# Designing a minibinder against YafP

The target is the putative N-acetyltransferase YafP from Planctomycetales, possibly just one domain of it: MPDVVPHIRRAQPQECTTISALGIRSKSHWNYSSQMMATFRSELTLLAEDIQKRRVYVVTIDNTIVGYYSLREIDSKAIELEHLFVDPDYLKRGYGSQMFHHAMEVIKSKGFSRLVIQSDPNASGFYEKLGIPLVKKISSSIPGRSIPCFEKILQTD

The starting binder has 91 residues: NEKKRLKVFFKIYNLIEKVFDALVKKKKKGSKEVEKLLKKLLKELKKYKKDMLKEFYEFAMDRAKKLQKALGKDPEKAREIYKEFLRKARR

Computed backbone of the complex, before any changes:
Amino acid sequence: MPDVVPHIRRAQPQECTTISALGIRSKSHWNYSSQMMATFRSELTLLAEDIQKRRVYVVTIDNTIVGYYSLREIDSKAIELEHLFVDPDYLKRGYGSQMFHHAMEVIKSKGFSRLVIQSDPNASGFYEKLGIPLVKKISSSIPGRSIPCFEKILQTD
Amino acid sequence: NEKKRLKVFFKIYNLIEKVFDALVKKKKKGSKEVEKLLKKLLKELKKYKKDMLKEFYEFAMDRAKKLQKALGKDPEKAREIYKEFLRKARR
């Protein structure tokens, strides 16, 4: 473990099943009920064409995918960090932070100036520690659930 | 009543999921089955209108009607309509 360097690269379409399973495991780590997990499973299930059409990156350790993130363009200047998941077996090793910083470099290199994040309530602390402003909470379609929304203006020099 | 709204939400969501499964995974029998499930979804949405969050009802009705129009004509468009709904339901 200490001798292995994480590597971040574009996801390949054939990895969709592995990536989907990772996202589902990560979400279930927060002990959601089976009904809640059933609700999340459909969105967290990516097909090969979803990988082809979207900006999806994986972090690997010794060729094993241990995390992924995805980006969704909102418009020419704004982009959403849609997913950011670490395999629960690999938590607390800095991979979430590494993926976030890699995403920031990708976003800046493509000319986007505004980052948007609609976070799982259980993950809001991660974004708070990264210094990303919480700008509002919106209602989920799931009754009784609120979604913290973070936004950051990306400075370009 | 939040408990009642939550039970209705899961009932509606399960039906939406069945529509999605029929649309994406069961191509050979999908058109007739999707149409039947979509008619049931529209019926259940109207039946439980008062037991849903207003935004969810309006969104679900709009998407169900748009999917009904796209059915059998543009599978890619139908999938994108459904993805937008799933995103709102979970976020």

The site on the target includes a helical stretch from Gln35 to Glu43, the acidic pair Glu49 and Asp50, and a loop from Ser140 to Arg145 that carries the nonpolar Ile142 and Pro143. The binder faces it mainly with helix 1, helix 4 and its C-terminal tail.

All structures and outcomes here come from computation, and none from measurement. Each step mutates the parent sequence, meaning the best design so far, and is compared with it.

1. Problem: What does E2L do near the start of the binder's helix 1? Solution: It ranks better. The binder's Glu2 only grazes the target's Pro143 and Gly144, whereas Leu2 rests against Pro143. A proline ring offers a nonpolar surface and nothing for a carboxylate to pair with, so leucine is plausibly the more suitable neighbor. The binder's Leu53 loses its own contact with Pro143, but the design still comes out ahead, and E2L enters the parent sequence.

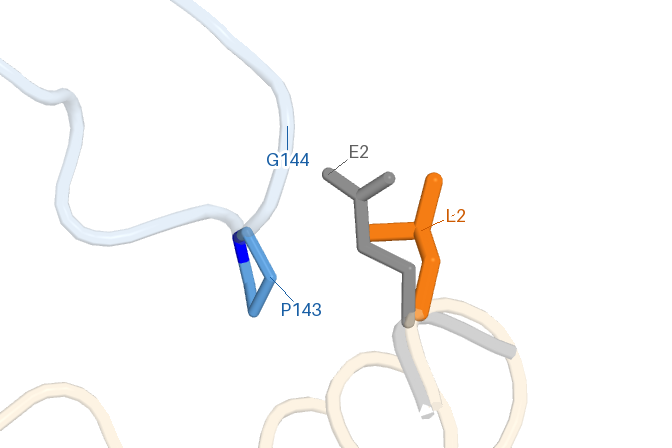
E2L beside the target's Pro143 and Gly144, with the old side chain in gray, the new one in orange and target residues in blue. Dashes in these pictures mark polar contacts in a single prediction; the text goes by what most predictions agree on, which may be fewer bonds.

2. Problem: How does the design respond to F9A/Y13I, a turn apart on helix 1? Solution: This pair ranks far worse. In the parent, the binder's Phe9 spans the site, touching the target's Thr39 on one side and Ser141, Ile142 and Pro143 on the other. The binder's Tyr13 lies against Thr39 and hydrogen bonds to its backbone and to the target's Ser42. The mutant has no reliably predicted placement, so its contacts cannot be read. Removing both rings probably hollows out the interface, though the loss cannot be assigned to either one. The parent stays.

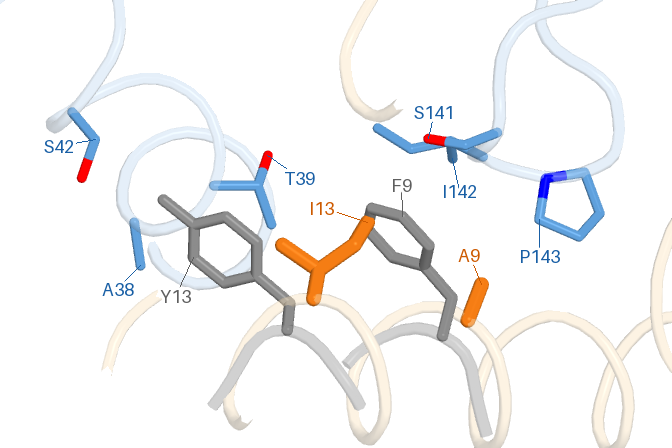
F9A/Y13I with the target's Ala38, Thr39, Ser42, Ser141, Ile142 and Pro143.

3. Problem: What comes of R5K/R91T, at opposite ends of the binder? Solution: The design ranks far better. Lys5 lies against the target's Pro143 just as Arg5 does, so the visible change is at the tail. Arg91 forms a salt bridge with the target's Glu80 and a backbone hydrogen bond to Ser140. Thr91 instead nestles among the target's Thr39, Phe40 and Ile142, hydrogen bonds to Glu43, and reaches Arg145 through its backbone. Threonine's methyl and hydroxyl groups seem well matched to this partly nonpolar, partly polar spot. The binder's Ala89 and Arg90 also gain backbone hydrogen bonds to the target's Ser141 and Ser140, respectively, and Leu53 returns to Pro143, while a few contacts, including Lys88's bond to Ser141, drop away. This step cannot divide the credit between the mutations, and both are carried forward.

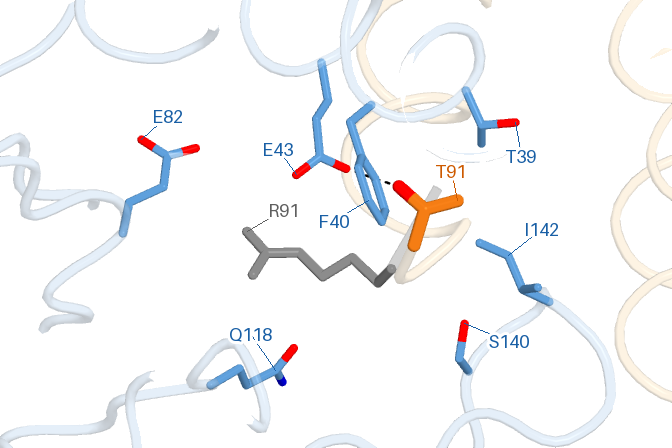
R91T among the target's Thr39, Phe40, Glu43, Glu82, Gln118, Ser140 and Ile142.

4. Problem: Where does F9A/E17R, both on helix 1, leave the design? Solution: It ranks far worse. Of the target residues that Phe9 touches, Ala9 keeps only Pro143. The binder's Glu17 hydrogen bonds to the target's Ser42, while Arg17 merely brushes Ala38 and Ser42. The tail suffers too, as Arg90 loses its backbone pairing with the target's Ser141 and Thr91 leaves Thr39. Both designs carrying F9A fall sharply, which points toward the missing ring, although each has a second mutation. Neither change is kept.

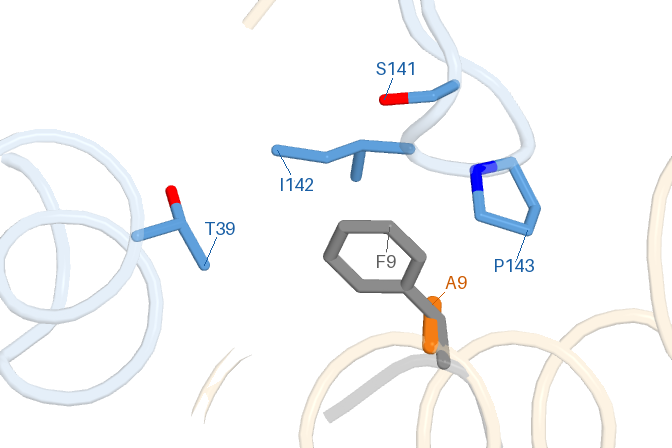
F9A with the target's Thr39, Ser141, Ile142 and Pro143.

5. Problem: What is the effect of F56Y in the binder's helix 3? Solution: Tyrosine ranks worse here. Both rings sit against the target's Ser141, and the added hydroxyl finds no hydrogen bond on the target. The binder's Tyr13 gains a bond to the backbone of Thr39, but Ala89 loses its bond to Ser141 and Thr91 loses touch with Thr39. The hydroxyl may be nudging the tail out of place. Phe56 remains.

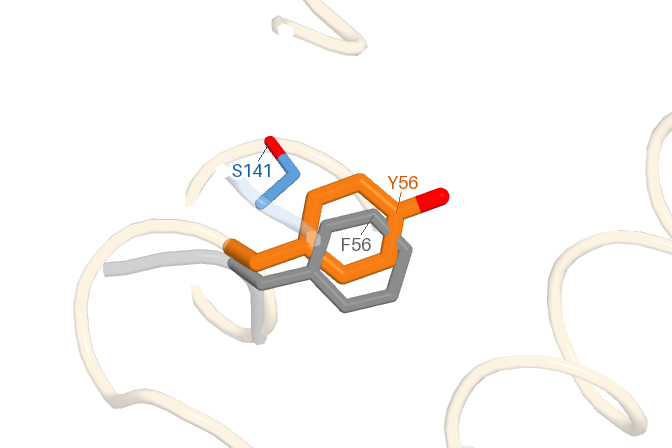
F56Y next to the target's Ser141.

6. Problem: And how does F56L fare at the same position? Solution: It ranks far worse than the parent. Leu56 hardly reaches the target's Ser141, and the backbone pairing between that serine and the binder's Arg90 disappears. Leucine is nonpolar like phenylalanine, but shorter and not flat. Together with step 5, this suggests that the position needs a ring's reach, preferably without a polar tip. The parent is unchanged.

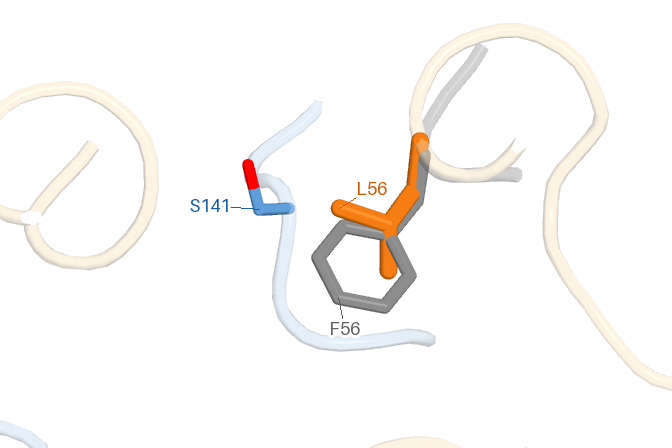
F56L next to the target's Ser141.

7. Problem: What happens with L6Y/T91E, in helix 1 and the tail? Solution: The result ranks far worse. The parent's Leu6 leans on the target's Pro143, and its Thr91 sits among Thr39, Phe40 and Ile142 while bonding to Glu43. The prediction cannot settle where the mutant sits, so any explanation is tentative. Tyrosine may be too bulky at position 6, and glutamate at 91 would bring a negative charge toward the target's Glu43. Both mutations are discarded.

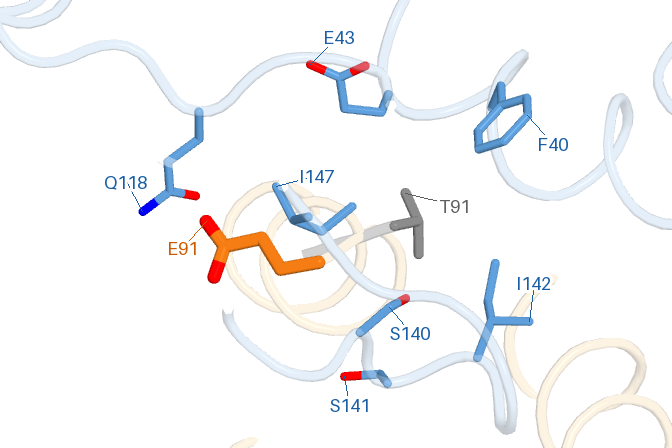
T91E with the target's Phe40, Glu43, Gln118, Ser140, Ser141, Ile142 and Ile147.

8. Problem: How does L6F/R87G, in helices 1 and 4, compare? Solution: It too ranks far worse. Again the modelled complex is too uncertain to show new contacts. Phenylalanine replaces the leucine beside the target's Pro143, so crowding is possible here as in step 7. The binder's Arg87 lies against the target's Arg72, and removing it should relieve a repulsion, but glycine also gives up that contact and tends to destabilize helices. Either mutation could be responsible, and the parent stands.

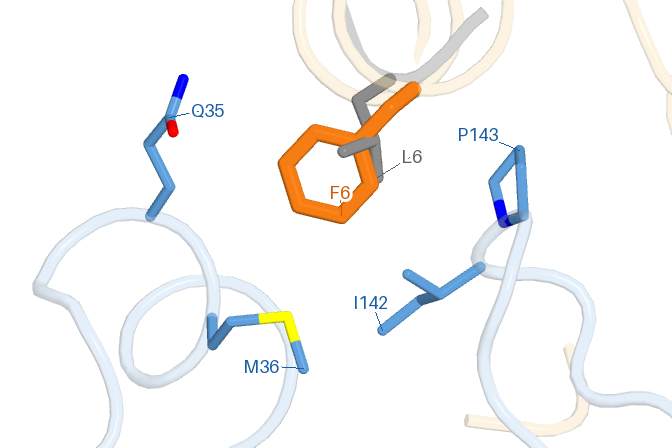
L6F with the target's Gln35, Met36, Ile142 and Pro143.

9. Problem: What does E17R/K83Q do across helices 1 and 4? Solution: The design ranks about the same. Arg17 gives up the hydrogen bond from Glu17 to the target's Ser42. The binder's Lys83 forms a salt bridge with the target's Asp50, while Gln83 only skims Asp50 and Arg54. These polar contacts appear dispensable, perhaps because water can take their place. Seeing E17R tolerated here also strengthens the suspicion that F9A causes the drop in step 4. With no gain, the parent is retained.

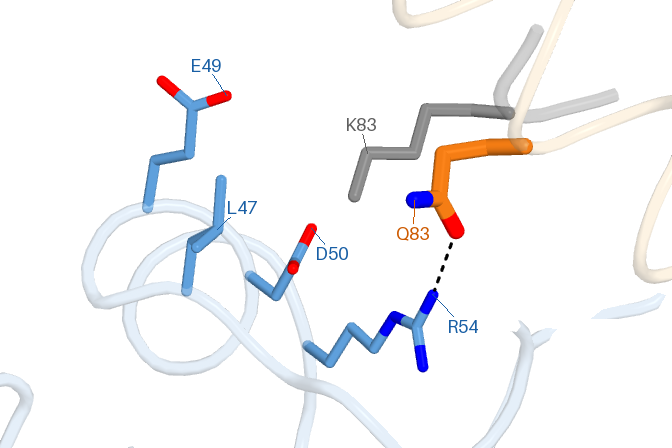
K83Q near the target's Leu47, Glu49, Asp50 and Arg54.

10. Problem: What follows from L2Y, back at the start of helix 1? Solution: This mutation ranks far worse. Tyr2 covers the target's Gly144 as well as Pro143, and the binder's Arg87 gains a salt bridge with the target's Glu82, among other new contacts. However, the binder's Arg90 loses its backbone bonds to Ser140 and Ser141, and Thr91 slips off Thr39. The larger ring may shift the binder against the target loop, at the tail's expense. Leu2 stays.

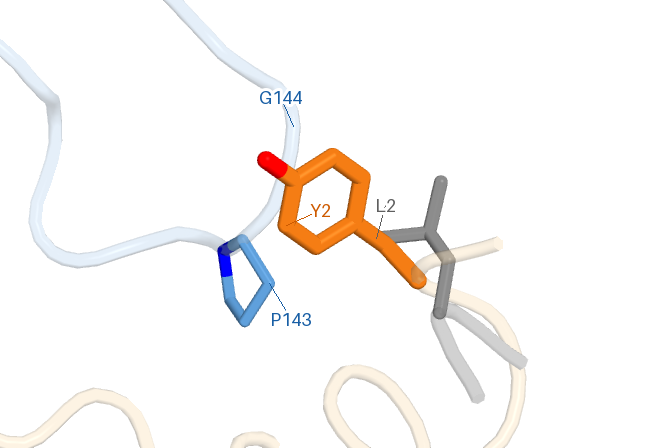
L2Y beside the target's Pro143 and Gly144.

11. Problem: How does R90E play out in the binder's tail? Solution: The charge reversal ranks far worse. Arg90 rests on the target's Ile138 while its backbone bonds to Ser140 and Ser141. Glu90 moves over to Thr39, Phe40 and Glu43, where it gains a hydrogen bond to the Glu43 backbone but sits close to a like charge. The binder's Ala89 also lets go of Ser141, and Phe9 of Thr39. Repulsion and the lost grip on the loop probably both contribute, and the mutation is dropped.

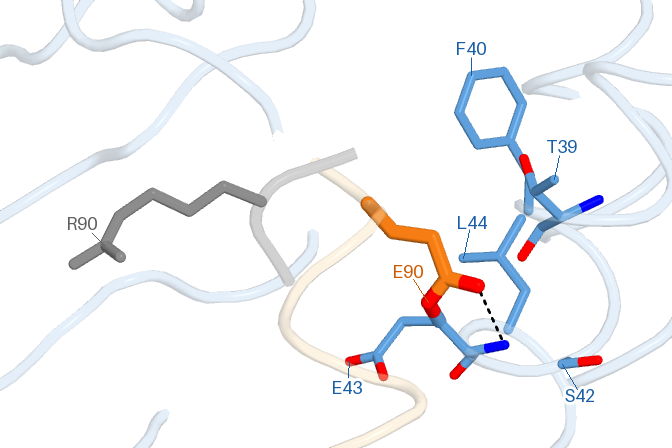
R90E with the target's Thr39, Phe40, Ser42, Glu43 and Leu44, the old binder laid onto the new pose.

12. Problem: What about E17T/K83R, in helices 1 and 4? Solution: This combination ranks better. Thr17 loses the hydrogen bond to the target's Ser42 and makes only glancing contact. Where Lys83 pairs with the target's Asp50 alone, Arg83 forms salt bridges with both Glu49 and Asp50 and lies along Glu49. Arginine's broad guanidinium group suits neighboring carboxylates, which makes it a plausible source of the gain, though E17T may contribute. Both mutations join the parent sequence.

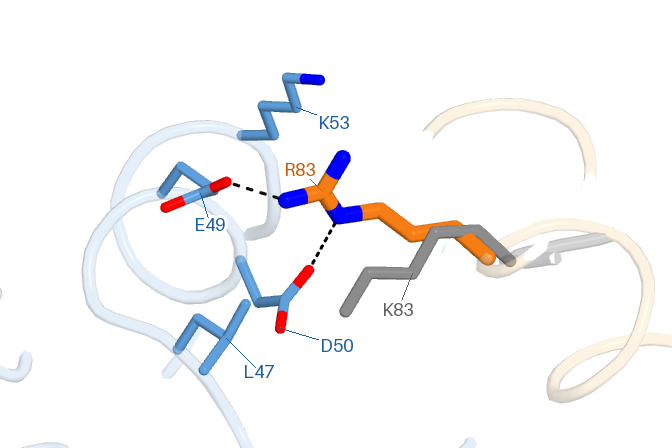
K83R near the target's Leu47, Glu49, Asp50 and Lys53.

13. Problem: What is the outcome of K73E/T91R, in a binder loop and the tail? Solution: The pair ranks far worse. Position 73 has no lasting contact with the target as either lysine or glutamate. Arg91 abandons threonine's place among the target's Thr39, Phe40, Glu43 and Ile142 and bonds through its backbone to Ser140 and Ser141, while the binder's Arg90 loses its pairing with Ser141. The contacts implicate the tail, but an indirect effect of K73E cannot be excluded. Neither is adopted.

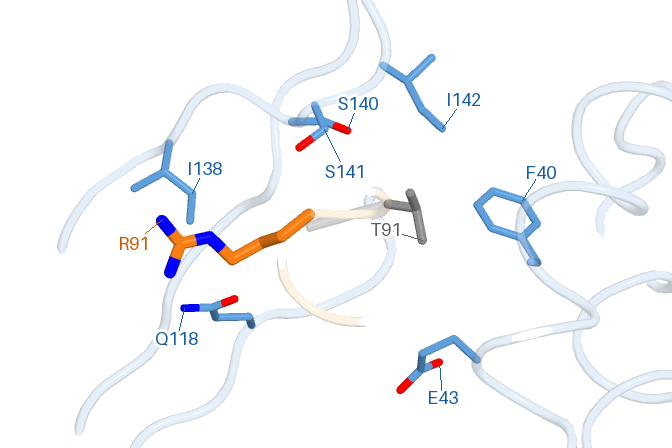
T91R with the target's Phe40, Glu43, Gln118, Ile138, Ser140, Ser141 and Ile142.

14. Problem: What does T91R do by itself? Solution: Alone, it also ranks far worse. Arg91 forms a salt bridge with the target's Glu80 and hydrogen bonds to Gln118 and Ser140, yet it vacates threonine's niche, and the binder's Ala89 and Arg90 lose their backbone bonds to the target loop. A small residue that seats the whole tail seems to be worth more than a long one that reaches a charge. This reversal isolates position 91 and supports R91T as a major part of the gain in step 3. Thr91 is kept.

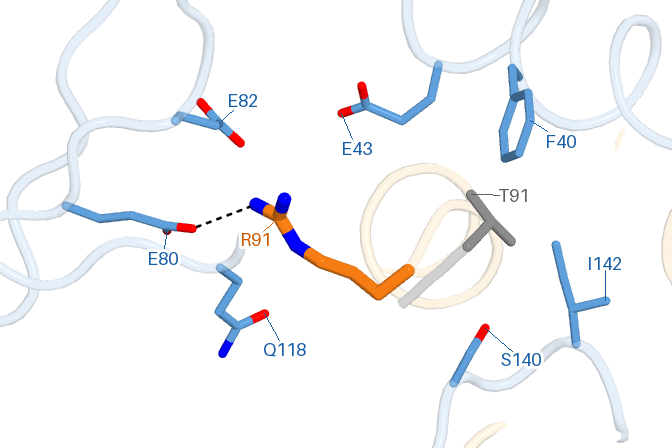
T91R with the target's Phe40, Glu43, Glu80, Glu82, Gln118, Ser140 and Ile142.

15. Problem: How does the design take F10L in helix 1? Solution: It ranks far worse. The binder's Phe10 lies across the target's Gln35 and Met36, but Leu10 reaches only Gln35. The binder's Leu2 picks up Gly144, while Leu6 loses Pro143 and Thr91 loses Thr39. Aromatic rings pair well with methionine, and losing that support probably unsettles helix 1. The parent keeps Phe10.

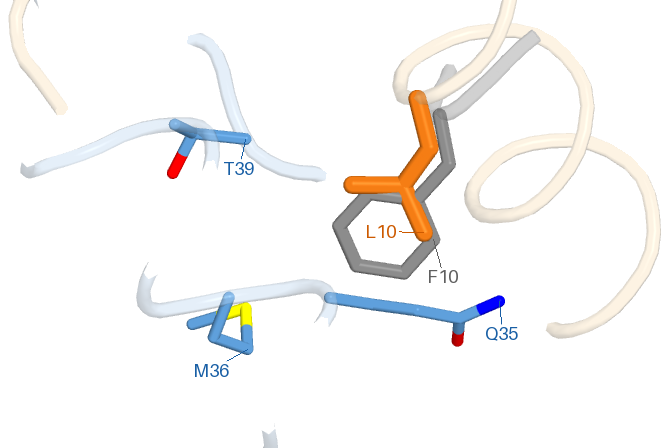
F10L with the target's Gln35, Met36 and Thr39.

The best design is the one from step 12, carrying E2L/R5K/E17T/K83R/R91T. It ranks far better than the start, and its interface is predicted with confidence.

Its sequence is: NLKKKLKVFFKIYNLITKVFDALVKKKKKGSKEVEKLLKKLLKELKKYKKDMLKEFYEFAMDRAKKLQKALGKDPEKAREIYREFLRKART

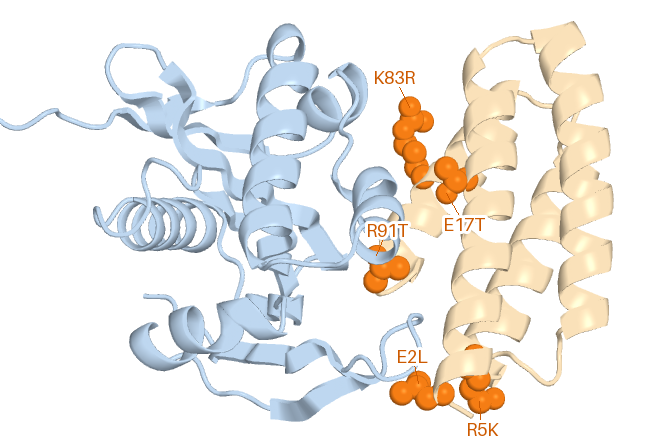
The whole final complex, with the target in pale blue, the binder in pale orange and the side chains that differ from the start as orange spheres.

For this target, the predictions favor a binder that surrounds Pro143 with nonpolar surface, supplied here by Leu2, Leu6, Phe9, Leu53 and the stem of Lys5. Leucine beats both glutamate and tyrosine at binder position 2. Phenylalanine is favored at 10, against the target's Gln35 and Met36, and at 56, against Ser141. Keeping rings at 9 and 13 and avoiding them at 6 also looks prudent, although those positions change only in paired mutations.

In the binder's tail, the predictions favor a small threonine at 91, tucked among the target's Thr39, Phe40, Glu43 and Ile142, and arginine at 90, with the backbone of residues 89 and 90 bonded to the target's Ser140 and Ser141. Arginine at binder position 83 appears to suit the target's Glu49 and Asp50, while position 17 seems tolerant. The changes to avoid are shrinking the interface rings, putting acidic residues near the target's Glu43, and adding contacts that pull the tail away from the target loop.